Mutating a nanobody against profilin

Target, profilin: MSWDSYISSLTQSEWVDDAVILGATPGQESIWASAPGGWLSGVTAAEVKAILNTDRGKLFCNGVTLAGKRCTVVRDALFVDGQFTMDVKMKTSEKEPDPFSLTIGKSISALIIAKGVKDAHGGKVNPPVFDMALYLRKMNM

Starting nanobody (VHH): QVQLVESGGGLVQAGGSLRLSCAASGFTLSGAWAAWYRQAPGKEREWVAAILGPGDITKYADSVKGRFTISRDNAKNTVYLQMNSLKPEDTAVYYCYVVKGREYWGQGTQVTVSA

The predicted pose of the binder on its target:
């Protein structure tokens, strides 16, 4: 089964311009597929392990990092039944002035991350990730 | 209010064709994840085919690849399953499944393929 098709389904949203799908199983936190030309392909196993940490309060205090880019946690329901998503916003700097919204979704086996286009609110980025995670869980994936 | 209604099932001889329809009401299918599942007597429900979200990208189970085609007509708010070269092992109740903000299931339509 090609995971590239799942990436394409995310990036064909008018609000999403980058995406990555990774293994969420301990010891198998490798990239399964990513969007061409994006930077989410740079997400590391260490970053995935940090996102999957059971101490959720630590994530609000410290934020998360995606491919070396620091993000604040806007909403965390990654381990909440019926939700399984986490919304973050990229911190700005002189070199990276846009506070992009991103959503992280969790299926049984995978972590799904999508990045919004410039000025996309998190409420536009979340739905395609939420729907994919729900679909994959129905497939026991 | 929200409903998925399957139709088009029936009895057909092996090698024949059927077209299943799944009409949605109460929400729009555009951008949704849509799939067909089937359940044969005494077996677990299994995935058959899907349209992946906003791309209309299609995927198929190996057992039906090349014989079945899933499609979506957004103007009619309907998902279809074209089933060609039917085999007795395709006999099952076929269920429409849609994800858009939550999951939706149809009531099922029976397909029976005689030898």
């Amino acid at each position: 089964m090609s995971w590239d098709s799942y990436i394409s389904s995310l990036t064909q949203s008018e609000w999403v311009d980058d995406a990555v799908i990774l293994g969420a199983t301990p010891g198998q936190e490798s990239i399964w597929a990513s969007a061409p030309g994006g930077w989410l392909s740079g997400v590391t196993a260490a970053e995935v392990k940090a996102i999957l940490n059971t101490d959720r309060g630590k994530l609000f205090c410290n934020g998360v990092t995606l491919a070396g880019k620091r993000c604040t946690v806007v909403r965390d329901a990654l381990f909440v039944d019926g939700q399984f998503t986490m919304d973050v916003k990229m911190k700005t700097s002189e070199k990276e002035p846009d506070p992009f919204s991103l959503t992280i979704g969790k299926s049984i086996s995978a972590l799904i991350i999508a990045k919004g286009v410039k000025d996309a609110h998190g409420g536009k980025v979340n739905p395609p990730v939420f729907d994919m995670a729900l679909y994959l869980r129905k497939m026991n994936m | 209010q929200v409903q998925l209604v399957e139709s088009g099932g029936g009895l057909v001889q092996a090698g024949g064709s059927l077209r299943l329809s799944c009409a949605a009401s109460g929400f729009t299918l555009s951008g949704a994840w849509a799939a067909w599942y089937r359940q044969a007597p005494g077996k677990e429900r299994e995935w058959v085919a899907a349209i992946l979200g906003p791309g209309d990208i299609t995927k198929y189970a190996d057992s039906v690849k090349g014989r079945f085609t899933i499609s979506r007509d957004n103007a009619k708010n309907t998902v279809y399953l074209q089933m060609n070269s039917l085999k007795p092992e395709d006999t099952a109740v076929y269920y429409c499944y849609v994800v858009k903000g939550r999951e939706y299931w149809g009531q099922g339509t029976q397909v029976t393929v005689s030898a």

The site lay on two helical stretches of profilin, Ser5 to Gln12 and Phe130 to Met139. Nanobody Trp33, in CDR1, bridged them, resting against profilin Tyr6, Asp131, Met132 and Tyr135. CDR2 mainly covered the serine-rich first helix. CDR3 followed the second, where its Glu103 formed a salt bridge with profilin Lys138.

Structures and outcomes alike came from computation, with nothing measured at the bench. Each variant was compared with its parent sequence, the best design up to that point. Numbering is sequential along each chain, not by an antibody scheme, and all mutations are in the nanobody.

1. The flag on p.Pro54Gly was a possible loss of predicted affinity. Pro54, in CDR2, had only grazed profilin Ser9 and Gln12, yet the variant could not be placed reliably. Proline restrains a backbone and glycine frees it, so the cost may have been in loop shape.

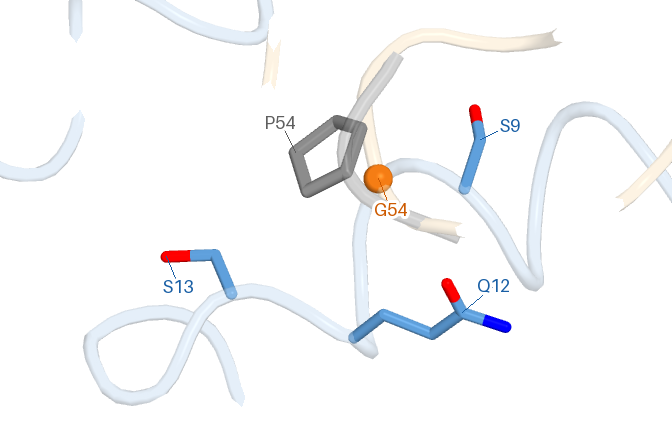
The p.Pro54Gly site, with the old residue in gray, the new in orange, and profilin Ser9, Gln12 and Ser13 in blue. In every panel, a dashed line is a polar contact in that particular model; only those that persist from model to model count as bonds in the text.

2. Binding-wise, the p.Leu52Lys + p.Gly55Ala + p.Tyr97His variant was predicted to be severely impaired. Leu52 had lain against profilin Ser5 and Tyr6, Gly55 near profilin Gln12, and Tyr97 against profilin Lys138. No dependable pose emerged. Putting a charge where leucine had packed could be costly, but the mutations were not separated.

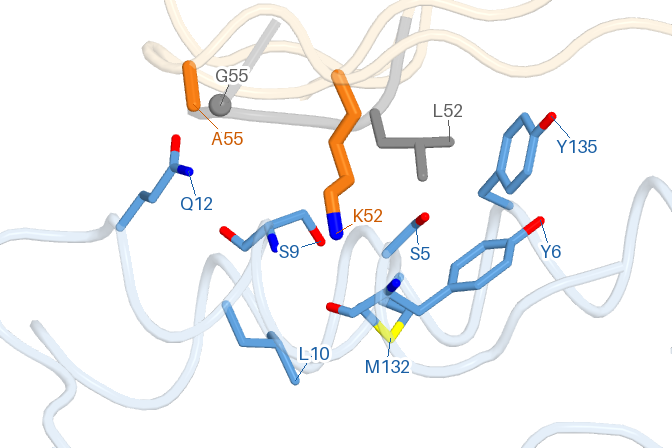
The p.Leu52Lys + p.Gly55Ala mutations, overlaid on the parent pose, near profilin Ser5, Tyr6 and Gln12.

3. With p.Gly55Leu, the modelled complex seemed far more loosely bound. Gly55 had just brushed profilin Gln12, and the variant's placement was too uncertain to assign leucine any contacts. Perhaps this loop, with proline next door, could not accommodate the larger residue.

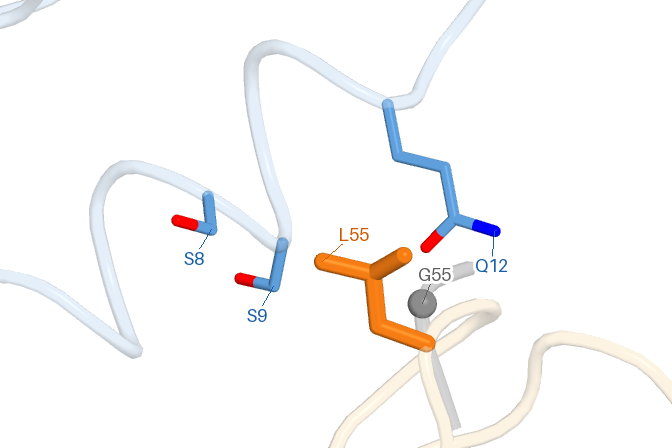
The p.Gly55Leu site beside profilin Ser8, Ser9 and Gln12.

4. The flag on p.Leu52Ser + p.Ile57Leu + p.Val99Ser was a large predicted affinity loss. Leu52 and Ile57 had covered profilin's first helix, while Val99 met Asp131 and Leu134 on its second. The variant had no trustworthy pose. The serines plausibly stripped nonpolar surface from both halves of the interface, though no single mutation can be blamed.

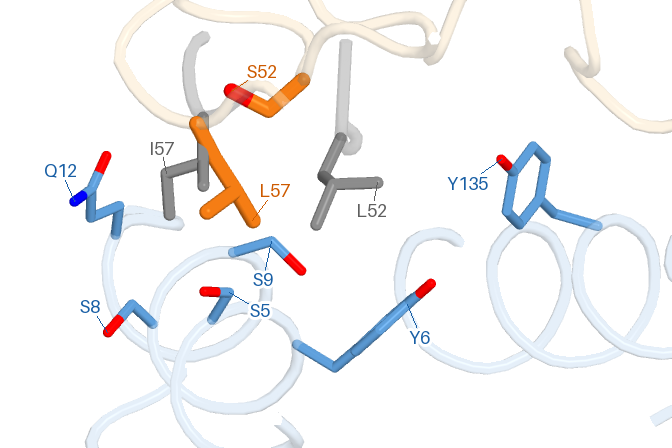
The p.Leu52Ser + p.Ile57Leu mutations, overlaid on the parent pose, near profilin Ser5, Tyr6, Ser8 and Ser9.

5. In predicted binding, the p.Pro54Gly + p.Gly55Leu + p.Val99Ile variant was greatly improved, and it became the parent sequence. Leu55 now lay across profilin Ser8, Ser9 and Gln12, and the nanobody's Gly53 backbone gained a hydrogen bond to that Ser9. Ile99 kept valine's contacts and added profilin Tyr135. In exchange, nanobody Trp47 lost its hydrogen bond to that tyrosine, and nanobody Ile57 left profilin Ser8 and Ser9. Both CDR2 mutations had lost individually, so glycine may have supplied the flexibility to seat leucine, although Ile99 could also have contributed.

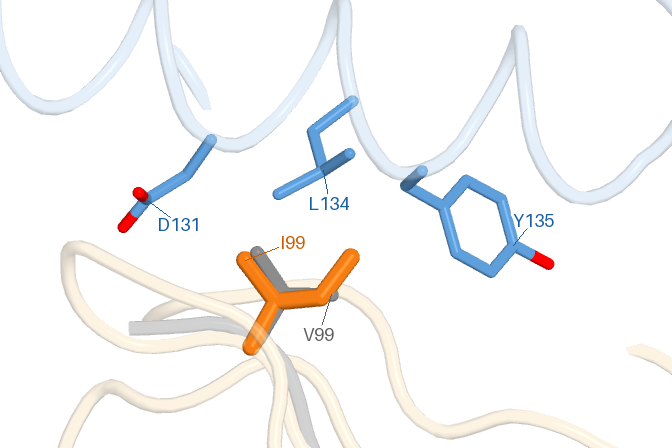
The p.Val99Ile site with profilin Asp131, Leu134 and Tyr135.

6. With p.Tyr97His, the modelled complex seemed more tightly bound, and the mutation was kept. The smaller CDR3 ring still met profilin Lys138. Nanobody Trp105 left that lysine, while nanobody Trp33 gained profilin Ser9, suggesting a subtle resettling. Histidine was therefore a less likely culprit in variant 2, albeit in a different background.

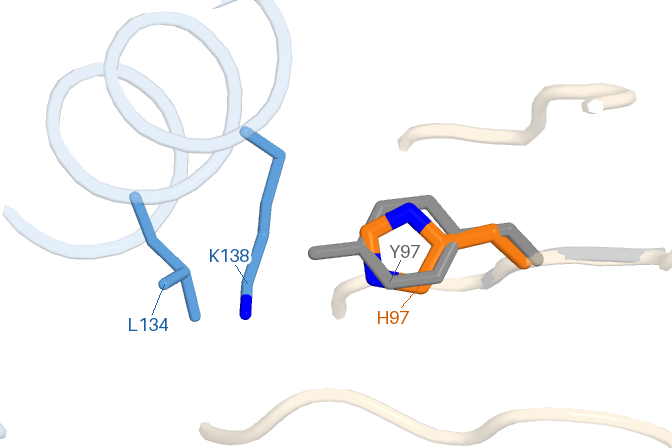
The p.Tyr97His site with profilin Leu134 and Lys138.

7. The flag on p.Ile57Ala + p.Ile99Val was a possible gain in predicted affinity, and both were carried forward. Ala57 scarcely reached profilin Ser5, where isoleucine had packed, and the restored Val99 gave up profilin Tyr135. Meanwhile, nanobody Tyr37 and Glu103 gained packing against profilin Lys138 and Leu134, respectively. Trimming bulk may have let these other residues approach more closely.

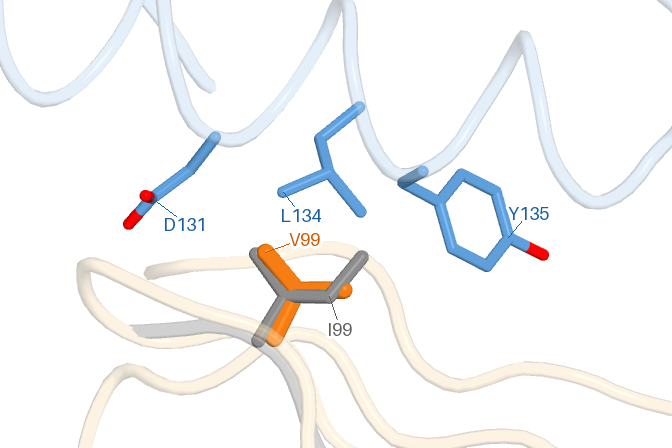
The p.Ile99Val site with profilin Asp131, Leu134 and Tyr135.

8. Binding-wise, the p.Thr58Tyr + p.His97Asn variant was predicted to be badly impaired. Thr58, in CDR2, had made no lasting contact, whereas His97 had leaned on profilin Lys138. The pose became uncertain. Losing the ring against lysine's aliphatic stem is one explanation, and added bulk at position 58 is another.

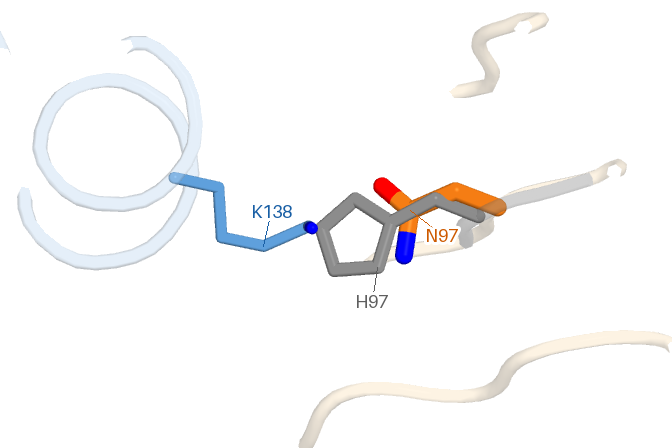
The p.His97Asn site beside profilin Lys138.

9. With p.Trp33Met, the modelled complex seemed much more loosely bound. Methionine retained profilin Asp131, Met132 and Tyr135 but lost Tyr6 and Ser9 on the first helix. New contacts, including a hydrogen bond from the nanobody's Ala34 backbone to profilin Tyr135, did not compensate. The broad indole apparently spanned the helices in a way a slender chain could not.

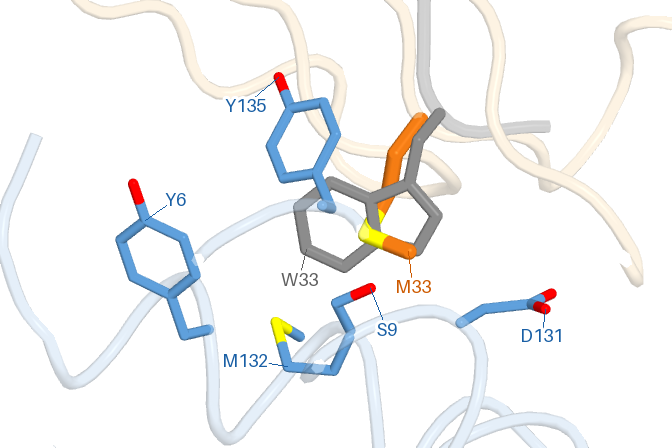
The p.Trp33Met site among profilin Tyr6, Ser9, Asp131, Met132 and Tyr135.

10. The flag on p.Gly53Arg + p.Gly54Asn was a large predicted affinity loss. Gly53 had bonded through its own backbone to profilin Ser9; Arg53 hydrogen-bonded to that serine's backbone. Position 54 still only skimmed profilin Gln12. These contacts hardly explain the loss, which may reflect a turn that favored glycine's freedom.

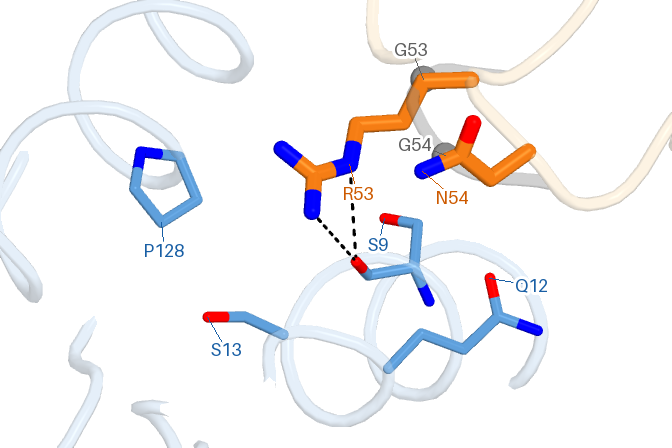
The p.Gly53Arg + p.Gly54Asn mutations near profilin Ser9, Gln12, Ser13 and Pro128.

11. In predicted binding, the p.Ala35Met + p.Lys100Tyr variant was heavily impaired. Ala35 had lacked a steady partner, and Lys100 had only grazed profilin Asp131. The nanobody now adopted a different pose, with Met35 on profilin His121 and Tyr100 on profilin Gln83. One or both replacements may have been incompatible with the earlier fit.

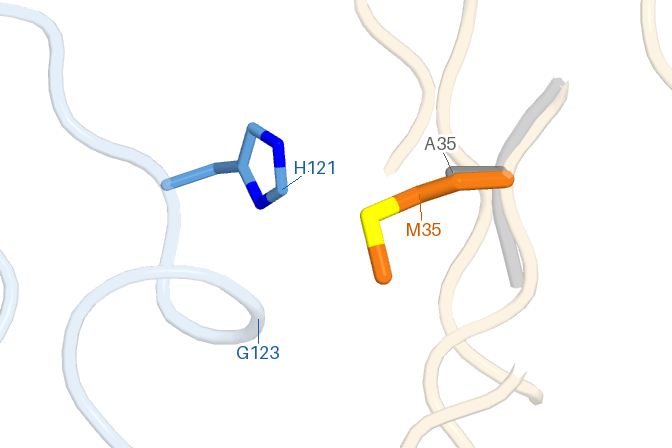
The p.Ala35Met site near profilin His121 and Gly123, with the parent nanobody overlaid on the new pose.

12. With p.Lys100Arg + p.Arg102Asp, the modelled complex seemed about as tightly bound, and the parent sequence was retained. Position 100 still brushed profilin Asp131, while position 102 lightly touched profilin Leu134 and now Phe130. Tolerance of a pair that included a charge reversal suggests these CDR3 side chains were peripheral.

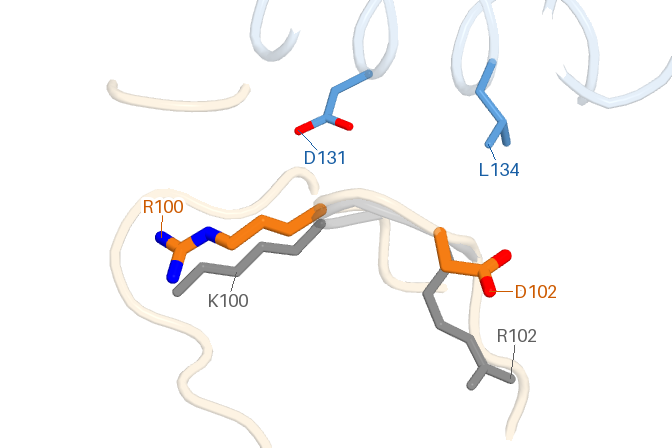
The p.Lys100Arg + p.Arg102Asp mutations near profilin Asp131 and Leu134.

13. The flag on p.Ala35Phe + p.Thr58Leu + p.Glu103Arg was a steep drop in predicted affinity. Of the original residues, only Glu103 had held profilin steadily, packing against its Leu134 and pairing with its Lys138. No reliable pose remained. Arginine would be expected to repel that lysine, but positions 35 and 58 had also been enlarged in earlier losing variants.

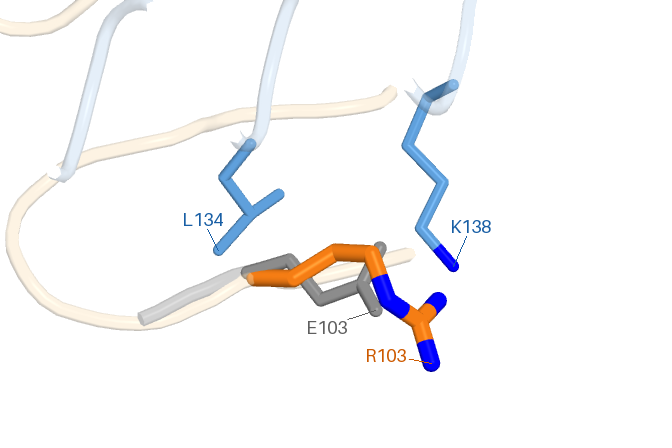
The p.Glu103Arg mutation, overlaid on the parent pose, beside profilin Leu134 and Lys138.

14. Binding-wise, the p.Leu52Val + p.Glu103Ile variant was predicted to be greatly impaired. Its placement was unresolved. Valine has less reach than leucine toward profilin Ser5 and Tyr6, and isoleucine cannot form the salt bridge to profilin Lys138, so either mutation could have been responsible.

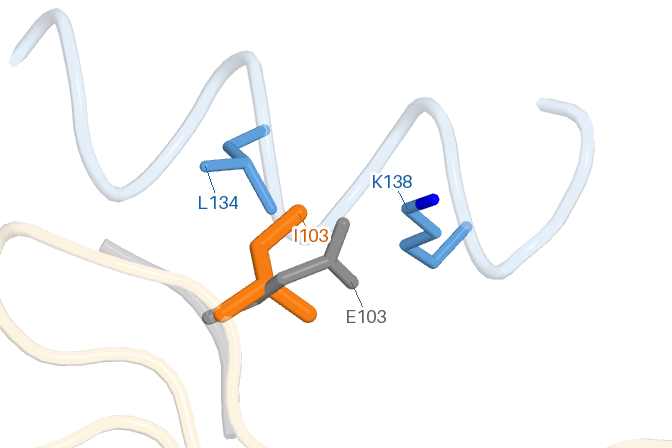
The p.Glu103Ile mutation, overlaid on the parent pose, beside profilin Leu134 and Lys138.

15. With p.Gly54Pro + p.Leu55Gly, the modelled complex seemed more loosely bound. Restoring these starting residues replaced leucine's packing on profilin Ser8, Ser9 and Gln12 with glancing contacts. The backbone hydrogen bond to profilin Ser9 moved from nanobody Gly53 to Leu52, and nanobody Trp33 lost profilin Asp131. This reversal supported a benefit from the Gly54 and Leu55 pair even without Ile99.

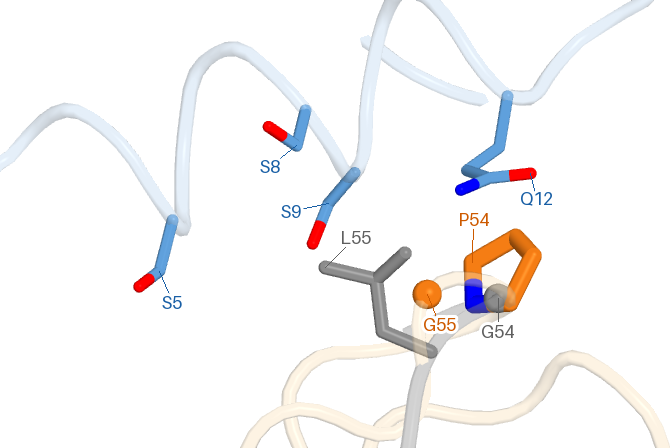
The p.Gly54Pro + p.Leu55Gly mutations near profilin Ser5, Ser8, Ser9 and Gln12.

16. The flag on p.Gly53Thr + p.Lys100Ile + p.Arg102Lys was a major predicted affinity loss. Gly53 had hydrogen-bonded to profilin Ser9, while Lys100 and Arg102 had merely skirted the second helix. The variant gave no convincing pose. A branched threonine may have strained the CDR2 turn, consistent with variant 10, but the CDR3 mutations cannot be excluded.

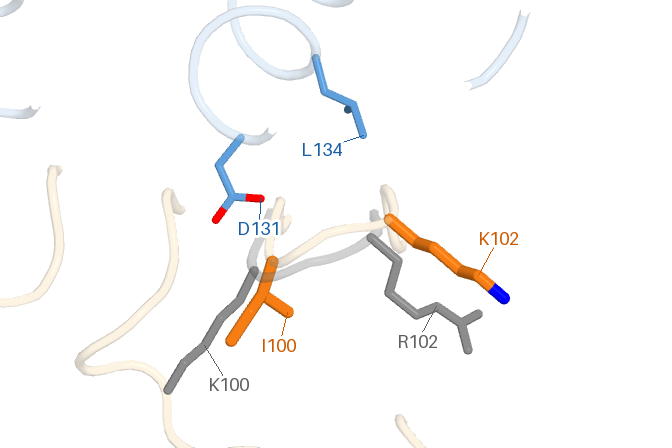
The p.Lys100Ile + p.Arg102Lys mutations, overlaid on the parent pose, near profilin Asp131 and Leu134.

17. In predicted binding, the p.Glu103Phe variant was severely impaired. Glutamate had packed against profilin Leu134 and Lys138 while matching the lysine's charge; with phenylalanine, the nanobody could not be positioned with confidence. This variant isolated position 103, and with variants 13 and 14 it suggested that bulk cannot replace the salt bridge.

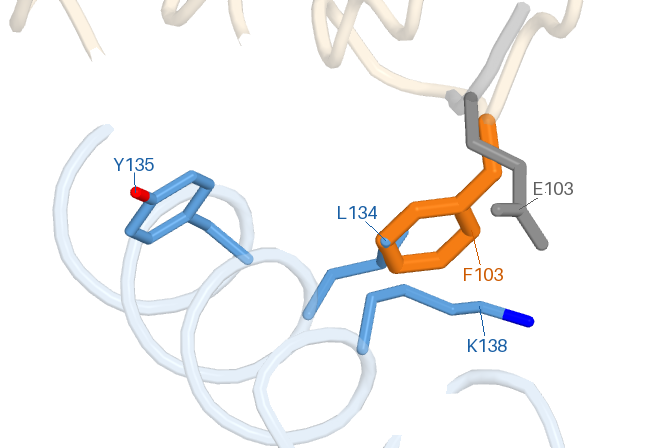
The p.Glu103Phe mutation, overlaid on the parent pose, near profilin Leu134, Tyr135 and Lys138.

The best design was variant 7, which differed from the start by p.Pro54Gly + p.Gly55Leu + p.Ile57Ala + p.Tyr97His. Its interface was modelled with confidence, and its predicted binding was far better than the starting nanobody's.

Final nanobody: QVQLVESGGGLVQAGGSLRLSCAASGFTLSGAWAAWYRQAPGKEREWVAAILGGLDATKYADSVKGRFTISRDNAKNTVYLQMNSLKPEDTAVYYCHVVKGREYWGQGTQVTVSA

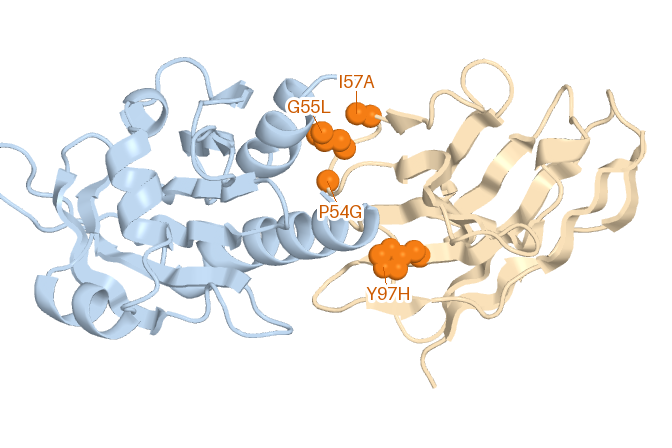
The whole final complex, with profilin in pale blue, the nanobody in pale orange, and side chains that differ from the start as orange spheres.

Against this face of profilin, the predictions favor a binder that holds both helices, with tryptophan at position 33 spanning them. Along the first helix, they favor binder leucines at 52 and 55, with glycines at 53 and 54 that probably let the loop seat Leu55 and offer its backbone to profilin Ser9. Along the second, the favored binder has glutamate at 103 and histidine at 97 against profilin Lys138, a compact valine at 99 against profilin Asp131 and Leu134, and the Gly101 backbone bonded to that aspartate.

The predictions argue against replacing the binder's Trp33 or Glu103, or introducing Gly54 or Leu55 alone. Less certainly, because these mutations came in combination, they disfavor shortening or charging Leu52, replacing Gly53, and adding bulk at 35 or 58.